Student: The target is a four helix bundle protein from bacteria, and the binder is a nanobody.

Target sequence: MSNDQWSAEQNVILAKSYAFAVRMLKLHKHLRMAQQEHIVSKQVVRSGTSFGANVEEAIGAISKADFSAKMSIAYKEARETSYWLRLLHDAEYLEARMFESLHNDCQELCRILFAILRGNGRA

Starting binder sequence: QVQLVESGGALVQPGGSLRLSCAASGFTFSTVVSRWYRQAPGKEREWVAGMDKSGRRTSYEDSVKGRFTISRDDARNTVYLQMNSLKPEDTAVYYCNVPLGLVYWGQGTQVTVSS

A model of the two together, with the target as the first chain:
């Protein structure tokens, strides 16, 4: 993997996880204000913002073990967020277009995090 | 602009020593975590050593522990990798790396260990 590709991948996950966290704050507001959903909305915003925070911590790691641990937590939080989004959609709190947009972003992040974790076993 | 420039790579015999330098511009190393990576021919890039902002906490990949030391000179804004007891398997391009909002890499410096 070239140096430019390494930089691009790490910077992509940082940028995309932050952008997704912003979307989770907006989703939380929508669920509270428009849908009167106050239980799962807390869960989805917690997990949906937490995995970006764990990516930030992982990128600042000084050891391979700490990097892997923080990225693993980020991956788990991203998968939890996928679960909450599917639940909110199936319970009719998220209409199809909004769900598809958010869930596609979340699944892209899951794929990126998985690839980072797989590659980290070698780095 | 943030830049990292590695230097000090050379051809050296097994058992030899070498010190790599990573000079920074556009930021100071005391504000960031800094790390050394390496990439051997045909292999994935691997983490080698890391140092926190204070310069006091360091961490090393198992195969280099006791042989390699990461350090920093704040006056020269330069991070070092002292490499002792070099082995042929240490042959690689060595990169320094910092996370400063974005993640930045240097261009690398070649270390070759052979008789």
């Amino acid at each position: 993997m070239s140096n430019d590709q390494w930089s691009a991948e790490q910077n992509v996950i940082l940028a995309k996880s932050y952008a997704f966290a912003v979307r989770m704050l907006k989703l939380h507001k929508h669920l509270r204000m428009a849908q009167q959903e106050h239980i799962v909305s807390k869960q989805v915003v917690r997990s949906g913002t937490s995995f970006g925070a764990n990516v930030e911590e992982a990128i600042g790691a000084i050891s391979k073990a700490d990097f892997s641990a923080k990225m693993s937590i980020a991956y788990k939080e991203a998968r939890e967020t996928s679960y909450w989004l599917r639940l909110l959609h199936d319970a009719e709190y998220l209409e199809a277009r909004m769900f598809e947009s958010l869930h596609n972003d979340c699944q892209e992040l899951c794929r990126i995090l998985f690839a980072i974790l797989r590659g980290n076993g070698r780095a | 602009q943030v830049q990292l420039v590695e230097s000090g790579g050379a051809l050296v015999q097994p058992g030899g020593s070498l010190r790599l330098s990573c000079a920074a511009s556009g930021f100071t190393f005391s504000t960031v975590v800094s790390r050394w990576y390496r990439q051997a021919p045909g292999k994935e890039r691997e983490w080698v050593a890391g140092m926190d902002k204070s310069g006091r906490r360091t961490s090393y990949e198992d195969s280099v522990k006791g042989r390699f030391t990461i350090s920093r000179d704040d006056a020269r804004n330069t991070v070092y990798l002292q490499m002792n007891s070099l082995k042929p398997e240490d042959t690689a391009v060595y990169y320094c790396n910092v996370p400063l909002g974005l993640v930045y890499w240097g261009q690398g410096t070649q270390v070759t260990v052979s008789s």

Tutor: Everything said here about structure or binding comes from computational prediction, not from measurement.

Student: The first round changes CDR1 of the binder, V33->Y. Does this variant lose or gain predicted affinity relative to the incumbent, which for now is the starting design?

Tutor: It loses predicted affinity, by a plain margin, so the starting design remains the incumbent. There, the binder's V33 lies against G60 and I62 of the target. With Y33, the model can no longer place the two proteins together with confidence, so there are no new contacts worth reading. Tyrosine is much larger than valine and carries an aromatic ring, and my inference is that this spot has little room for it.

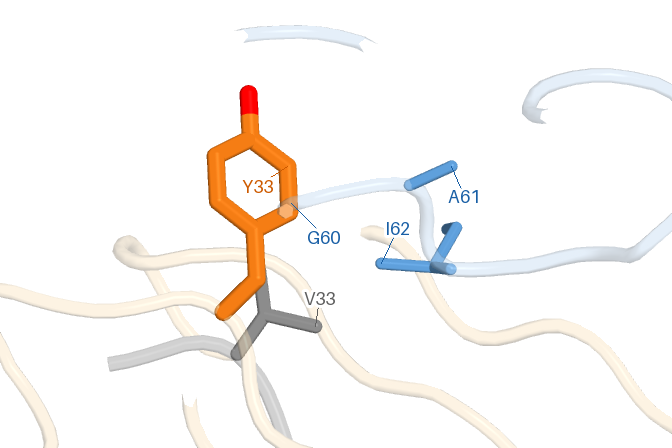
Close-up of V33->Y, with the old side chain gray, the new one orange and target residues G60, A61 and I62 blue. The close-ups each come from a single predicted structure, whose polar contacts are dashed; the text counts only contacts that most of the models share.

Student: Next is CDR3, with L102->K on the same incumbent. Is this variant worth synthesizing if my goal is tighter predicted binding?

Tutor: Probably not; predicted binding looks unchanged, and the incumbent stays. L102 rests against the target's N11, and K102 still does. The substitution swaps a greasy side chain for a charged one, yet the contact survives. Elsewhere, the binder's S59 loses its contact with I62, without visible cost. A likely reading is that this position doesn't depend on a hydrophobic side chain, since its one neighbor, N11, is itself polar.

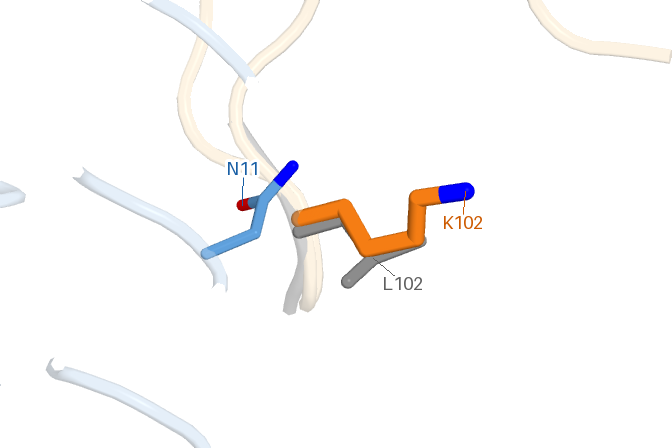
Close-up of L102->K, with the old side chain gray, the new one orange and target residue N11 blue.

Student: Now CDR2. True or false: S59->E strengthens predicted binding to the target?

Tutor: False; predicted binding is essentially unchanged, so the starting design is still the one to beat. S59 touches the target's I62 and S63, and E59 touches the same two. Around it there is some reshuffling: the side chain of the binder's W47 gains a hydrogen bond to the backbone of I62, and P99 reaches G60, while D52 lets go of I62. Glutamate is longer and negatively charged, but no positively charged partner shows up among its contacts, which may be why it brings no clear benefit.

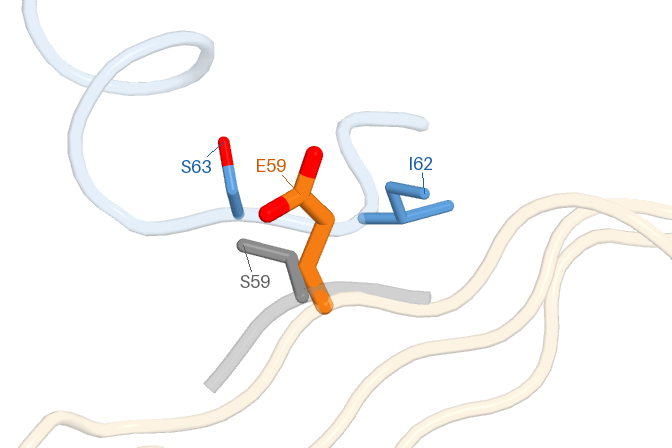
Close-up of S59->E, with the old side chain gray, the new one orange and target residues I62 and S63 blue.

Student: Back to position 33, this time with a smaller step: V33->I. Does it compromise predicted binding?

Tutor: No, predicted binding is intact, though no better, and the incumbent doesn't change. I33 keeps both of valine's contacts, with G60 and I62 of the target. The binder's S59 loses its touch on I62. Isoleucine is only slightly bigger than valine and just as hydrophobic, so it probably does the same job. Compared with the tyrosine result, this fits a position that accepts a modest increase in size but not a large aromatic ring.

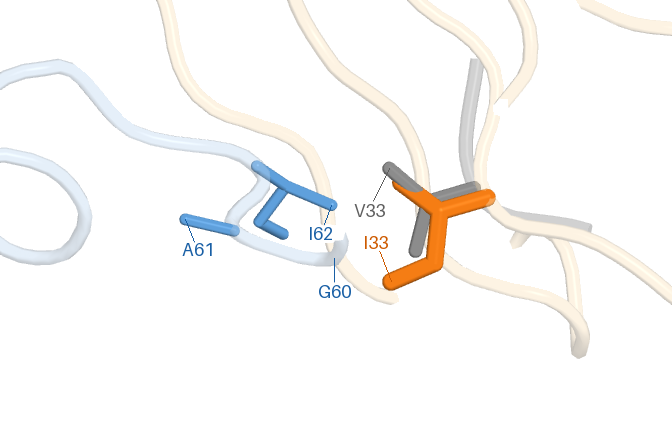
Close-up of V33->I, with the old side chain gray, the new one orange and target residues G60, A61 and I62 blue.

Student: The next round returns to CDR3. If we make P99->V, do we lose predicted affinity?

Tutor: No, we gain it in the prediction, and by a large margin. The design with V99 becomes the new incumbent. P99 had touched only the target's I59; V99 reaches L14, I59 and G60. Nearby, the backbone of the binder's G101 now forms a hydrogen bond with E56, and R35 packs against G60. A few contacts are given up, including R45 with W6 and D52 with I62. Valine is compact and hydrophobic, which plausibly suits neighbors like L14 and I59.

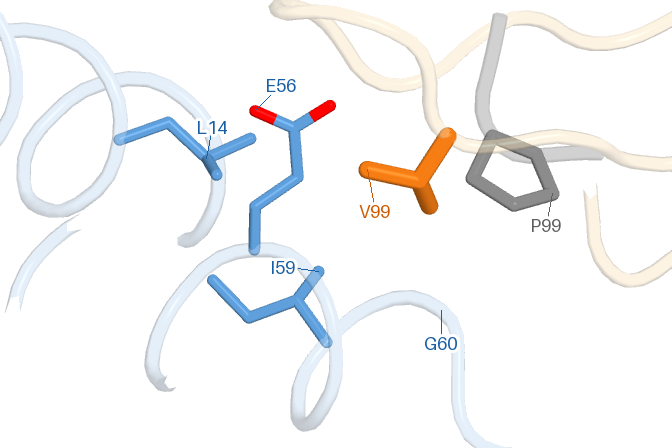
Close-up of P99->V, with the old side chain gray, the new one orange and target residues L14, E56, I59 and G60 blue.

Student: So V99 is carried forward. Two residues along the same loop is a glycine. Does the G101->R variant lose or gain predicted affinity against this new incumbent?

Tutor: It loses heavily in the prediction, and the V99 design stays in place. G101 contributes through its backbone, which hydrogen-bonds to the target's E56. With R101 the model finds no arrangement it trusts, so that bond can't be counted on. One might hope for arginine's positive charge to attract the glutamate, but the prediction shows no such reward. The likelier story is that a long side chain doesn't fit where glycine had none.

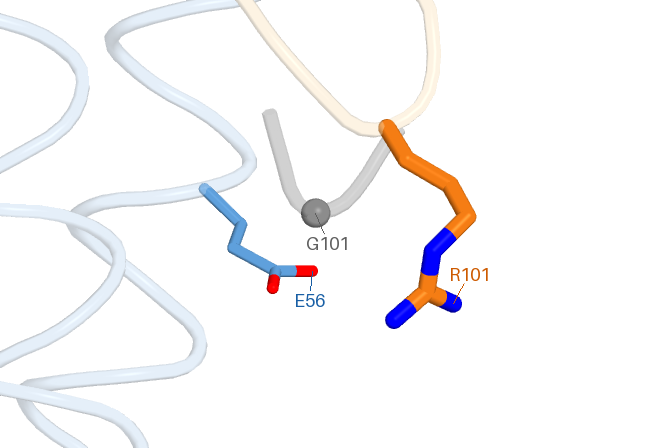
Close-up of G101->R, with the old side chain gray, the new one orange and target residue E56 blue.

Student: Staying in CDR3, is V103->L worth synthesizing if my goal is tighter predicted binding?

Tutor: No, it probably binds much worse, and the incumbent is kept. V103 sits against S7 and N11 of the target, and its backbone hydrogen-bonds to N11. Once leucine is there, the predicted complex is no longer reliable, and none of those contacts can be confirmed. Leucine is just as hydrophobic as valine, so greasiness is unlikely to be the issue. Its extra size and different shape are the probable trouble.

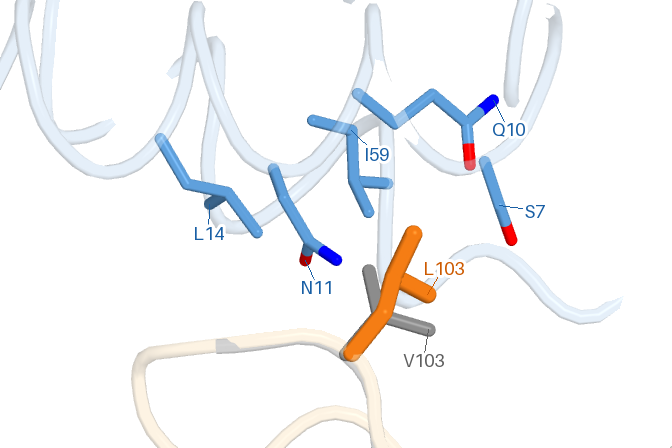
Close-up of V103->L, with the old side chain gray, the new one orange and target residues S7, Q10, N11, L14 and I59 blue.

Student: Also in CDR3, true or false: L100->N strengthens predicted binding to the target?

Tutor: False; predicted binding gets far weaker, so the V99 design remains the incumbent. This is a surprise at first, because L100 has only a marginal contact with the target's E56, and N100 has no lasting one. The bigger changes are next door: G101 loses its backbone hydrogen bond to E56, V99 loses L14, and the binder's R35 no longer packs on G60. Those losses agree with the poor result, but the contacts don't show why asparagine would set them off.

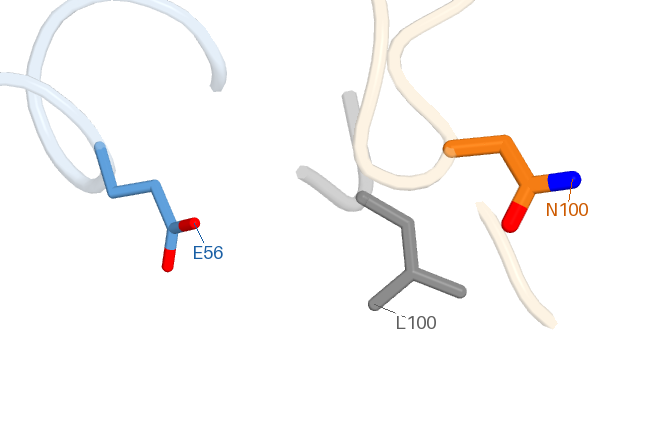
Close-up of L100->N, with the old side chain gray, the new one orange and target residue E56 blue.

Student: Position 33 comes up again, now with a polar side chain. Does V33->Q compromise predicted binding?

Tutor: It doesn't; it strengthens predicted binding by a large margin. The incumbent now carries both V99 and Q33. Valine could only pack, on G60 and I62. The side chain of Q33 still packs on G60 and adds hydrogen bonds to the backbones of the target's E57 and G60. In the same model, the binder's K53 forms a salt bridge with E57, and R57 forms one with D66. Glutamine is polar without being bulky, so it can plausibly bond to backbone groups that valine's side chain could not. How much of the gain belongs to those bonds and how much to the new salt bridges, this round can't tell.

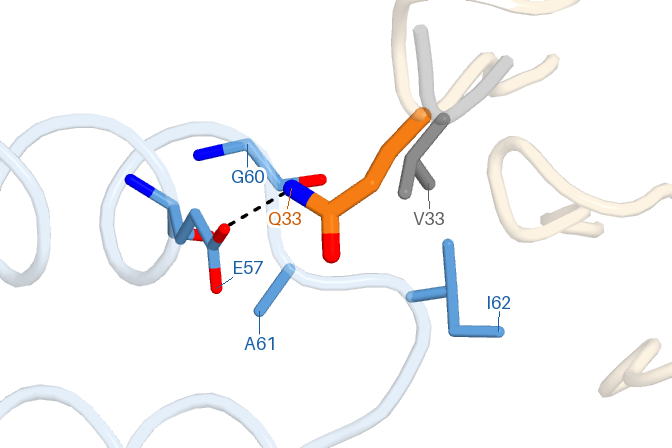
Close-up of V33->Q, with the old side chain gray, the new one orange and target residues E57, G60, A61 and I62 blue.

Student: With that as the incumbent, position 103 is tried once more. If we make V103->P, do we lose predicted affinity?

Tutor: Yes, predicted affinity falls sharply, and the Q33 and V99 design stands. In it, V103 packs on W6, S7 and Q10 of the target, and its backbone hydrogen-bonds to N11. P103 merely grazes N11 and L14. The binder's R45 also loses its contacts with N3. Proline has no backbone NH to offer and makes a chain stiffer, which could disturb a position that relies partly on its backbone.

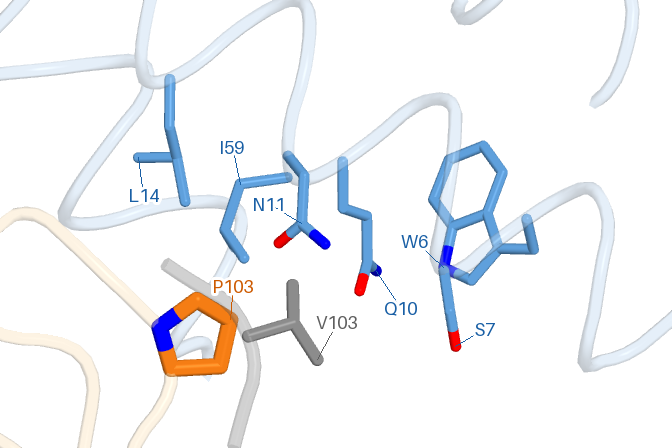
Close-up of V103->P, with the old side chain gray, the new one orange and target residues W6, S7, Q10, N11, L14 and I59 blue.

Student: Now one of those salt bridges in CDR2 can be tested. Does the R57->S variant lose or gain predicted affinity?

Tutor: Neither gain nor loss in the prediction, so the incumbent is unchanged. R57 packs on the target's I62 and pairs with D66. Serine is short and uncharged: it gives up the salt bridge and only brushes I62. The binder's Q33 picks up a contact with I62, while R45 drops its hydrogen bond to N3. The simplest inference is that the bridge to D66 adds little to the predicted binding.

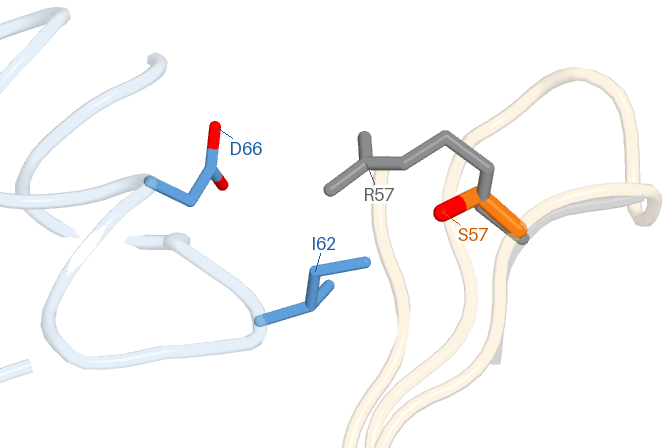
Close-up of R57->S, with the old side chain gray, the new one orange and target residues I62 and D66 blue.

Student: Position 100 lost badly with asparagine. Is L100->S worth synthesizing if tighter predicted binding is the goal?

Tutor: Probably not; predicted binding looks unchanged, and the incumbent holds. S100 has the same faint contact with E56 that L100 had, and the hydrogen bond from G101's backbone to E56 is retained. So a hydrophobic side chain doesn't seem to be required here. Nor can polarity alone explain the asparagine result, since serine is polar too. The contacts leave that difference open.

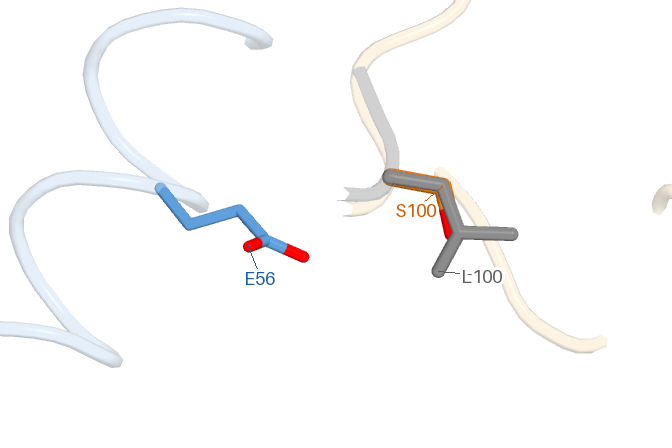
Close-up of L100->S, with the old side chain gray, the new one orange and target residue E56 blue.

Student: CDR2 also has a glycine near the target. True or false: G50->F strengthens predicted binding?

Tutor: False; predicted binding gets much weaker, and the incumbent stays. G50 just skims the target's I62. With F50, the model loses its confidence in how the partners meet. A hydrophobic ring near an isoleucine sounds attractive, but going from no side chain to a large one probably leaves too little space between the surfaces.

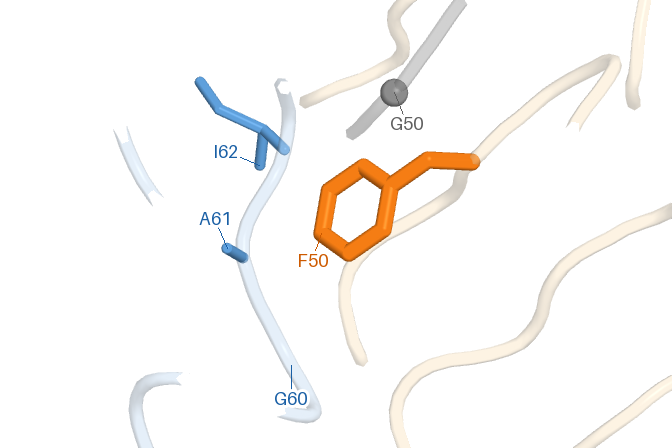
Close-up of G50->F, with the old side chain gray, the new one orange and target residues G60, A61 and I62 blue.

Student: In CDR1 there is also an arginine. Does R35->H compromise predicted binding?

Tutor: Yes, predicted binding is badly compromised, and the incumbent is retained. R35's side chain hydrogen-bonds to the backbones of the target's I59 and A61, and packs on G60 and I62. H35 keeps the packing on I62 but has just one hydrogen bond, to the backbone of G60. Histidine is shorter and has fewer groups for hydrogen bonding, so it likely can't replace what arginine does here.

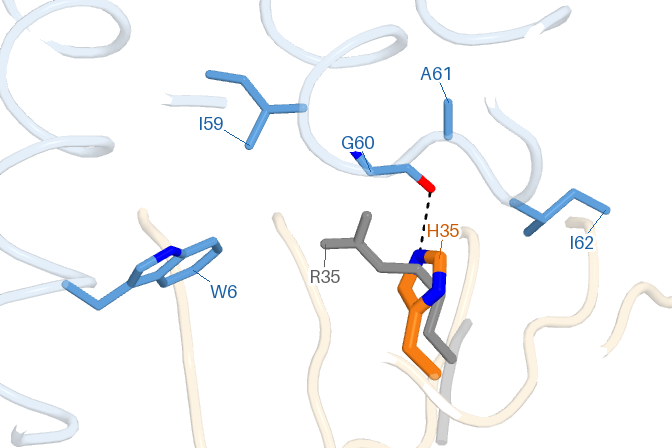
Close-up of R35->H, with the old side chain gray, the new one orange and target residues W6, I59, G60, A61 and I62 blue.

Student: Position 59 tolerated glutamate on the starting design. If we make S59->G on the current incumbent, do we lose predicted affinity?

Tutor: No, predicted affinity is kept, without improving, so the incumbent remains. S59's side chain hydrogen-bonds to the backbone of I62, and glycine, lacking a side chain, can't. Other contacts shift: the binder's Q33 now packs on I62 and hydrogen-bonds to the target's K70, and W47 packs on S63. These may make up for the lost bond, or the bond may have mattered little.

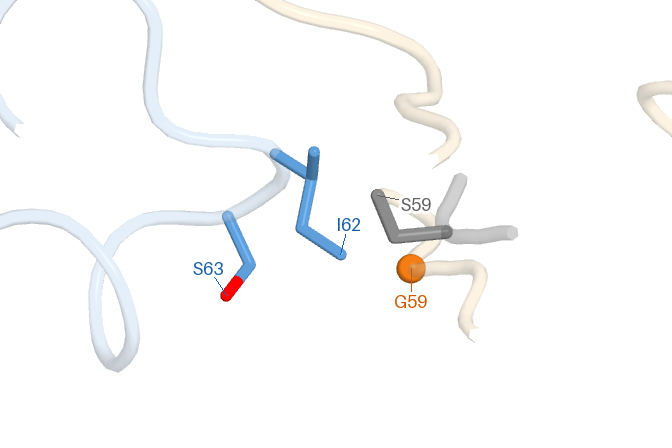
Close-up of S59->G, with the old side chain gray, the new one orange and target residues I62 and S63 blue.

Student: Position 50 again, with a ring that carries a hydroxyl. Does G50->Y lose or gain predicted affinity?

Tutor: It loses a great deal in the prediction, and the incumbent survives. As with phenylalanine, there is no dependable predicted arrangement once Y50 replaces the glycine beside I62. The hydroxyl doesn't rescue it, which again points to size as the likely problem.

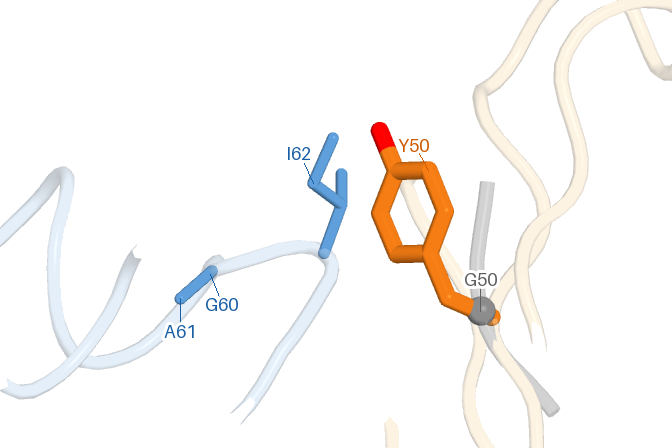
Close-up of G50->Y, with the old side chain gray, the new one orange and target residues G60, A61 and I62 blue.

Student: And a large ring at position 59: is S59->Y worth synthesizing for tighter predicted binding?

Tutor: No, it probably binds far worse, so the incumbent doesn't move. Y59 actually packs on both I62 and S63 of the target, where S59 had a hydrogen bond to I62's backbone. But the binder's Q33 loses its bond to the backbone of E57, K53 loses its salt bridge with E57, and R57 no longer packs on I62. The bulky ring may gain local contact at the expense of its neighbors.

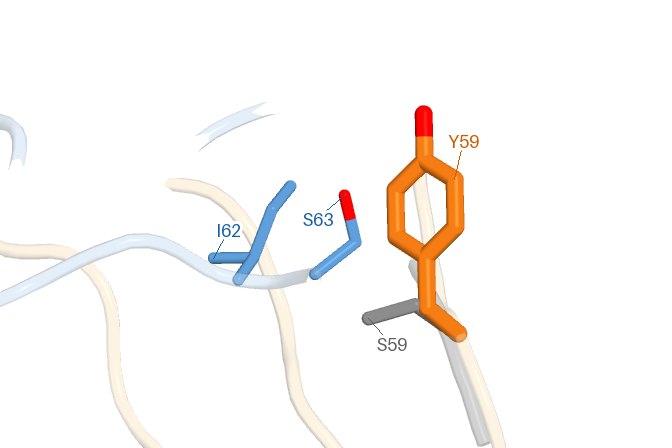
Close-up of S59->Y, with the old side chain gray, the new one orange and target residues I62 and S63 blue.

Student: Then K53, which pairs with E57. True or false: K53->R strengthens predicted binding to the target?

Tutor: False; predicted binding is essentially unchanged, and the incumbent keeps its place. R53 makes the same salt bridge with E57, as one might expect when one positive side chain replaces another. The binder's R45 loses its hydrogen bond to N3 and W105 its packing there, with no clear effect on the outcome.

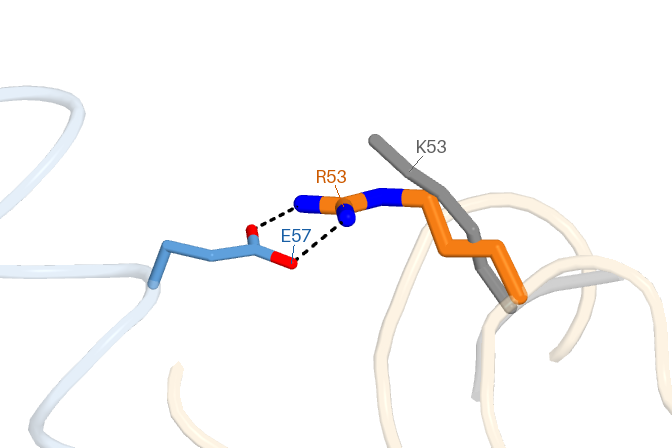
Close-up of K53->R, with the old side chain gray, the new one orange and target residue E57 blue.

Student: Which design is the overall best, then?

Tutor: The one with two substitutions from the start, V33->Q and P99->V. It is predicted to bind far better than the starting design, and its modelled interface is confident.

Final binder sequence: QVQLVESGGALVQPGGSLRLSCAASGFTFSTVQSRWYRQAPGKEREWVAGMDKSGRRTSYEDSVKGRFTISRDDARNTVYLQMNSLKPEDTAVYYCNVVLGLVYWGQGTQVTVSS

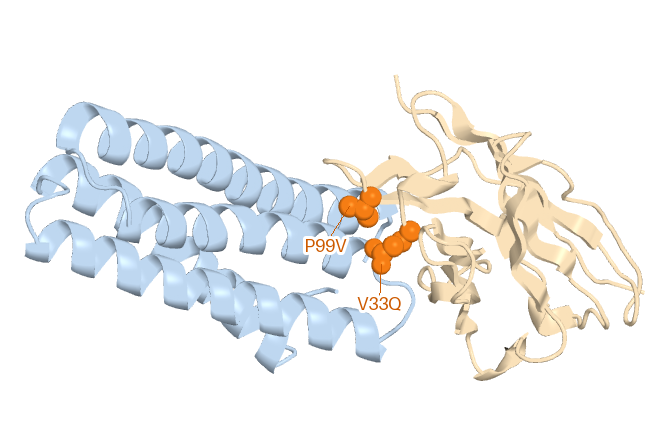
The whole final complex, with the target pale blue, the binder pale orange and the side chains that differ from the start shown as orange spheres.

Student: What does this target want from a binder?

Tutor: The predictions favor a close fit against the stretch from E56 to S63, with CDR3 also reaching the helix that holds W6, S7, Q10, N11 and L14. At position 33, they favor a mid-sized polar side chain, glutamine, that can bond to the target's backbone; valine and isoleucine do less well, and tyrosine worse still. At 99, compact, hydrophobic valine is preferred to proline. Keep arginine at 35, where histidine falls short, and valine at 103, where both leucine and proline fare badly.

Student: And where should I avoid bulk?

Tutor: At 50 and 101, the predictions favor keeping glycine: every larger side chain tried there does badly. At 59, serine and glycine come out about equal, and glutamate was neutral on the starting design, but tyrosine is harmful. At 100, leucine and serine both serve, while asparagine is best avoided for reasons the contacts don't settle.

Student: Does charge matter?

Tutor: Less clearly. A positive side chain at 53 suits E57, and lysine and arginine do about equally well, but no round removes that charge by itself. The pairing of R57 with D66 looks dispensable. Position 102 accepted leucine or lysine on the starting design. The framework residues R45, W47 and W105 also touch the target, but they were never changed, so their importance remains untested.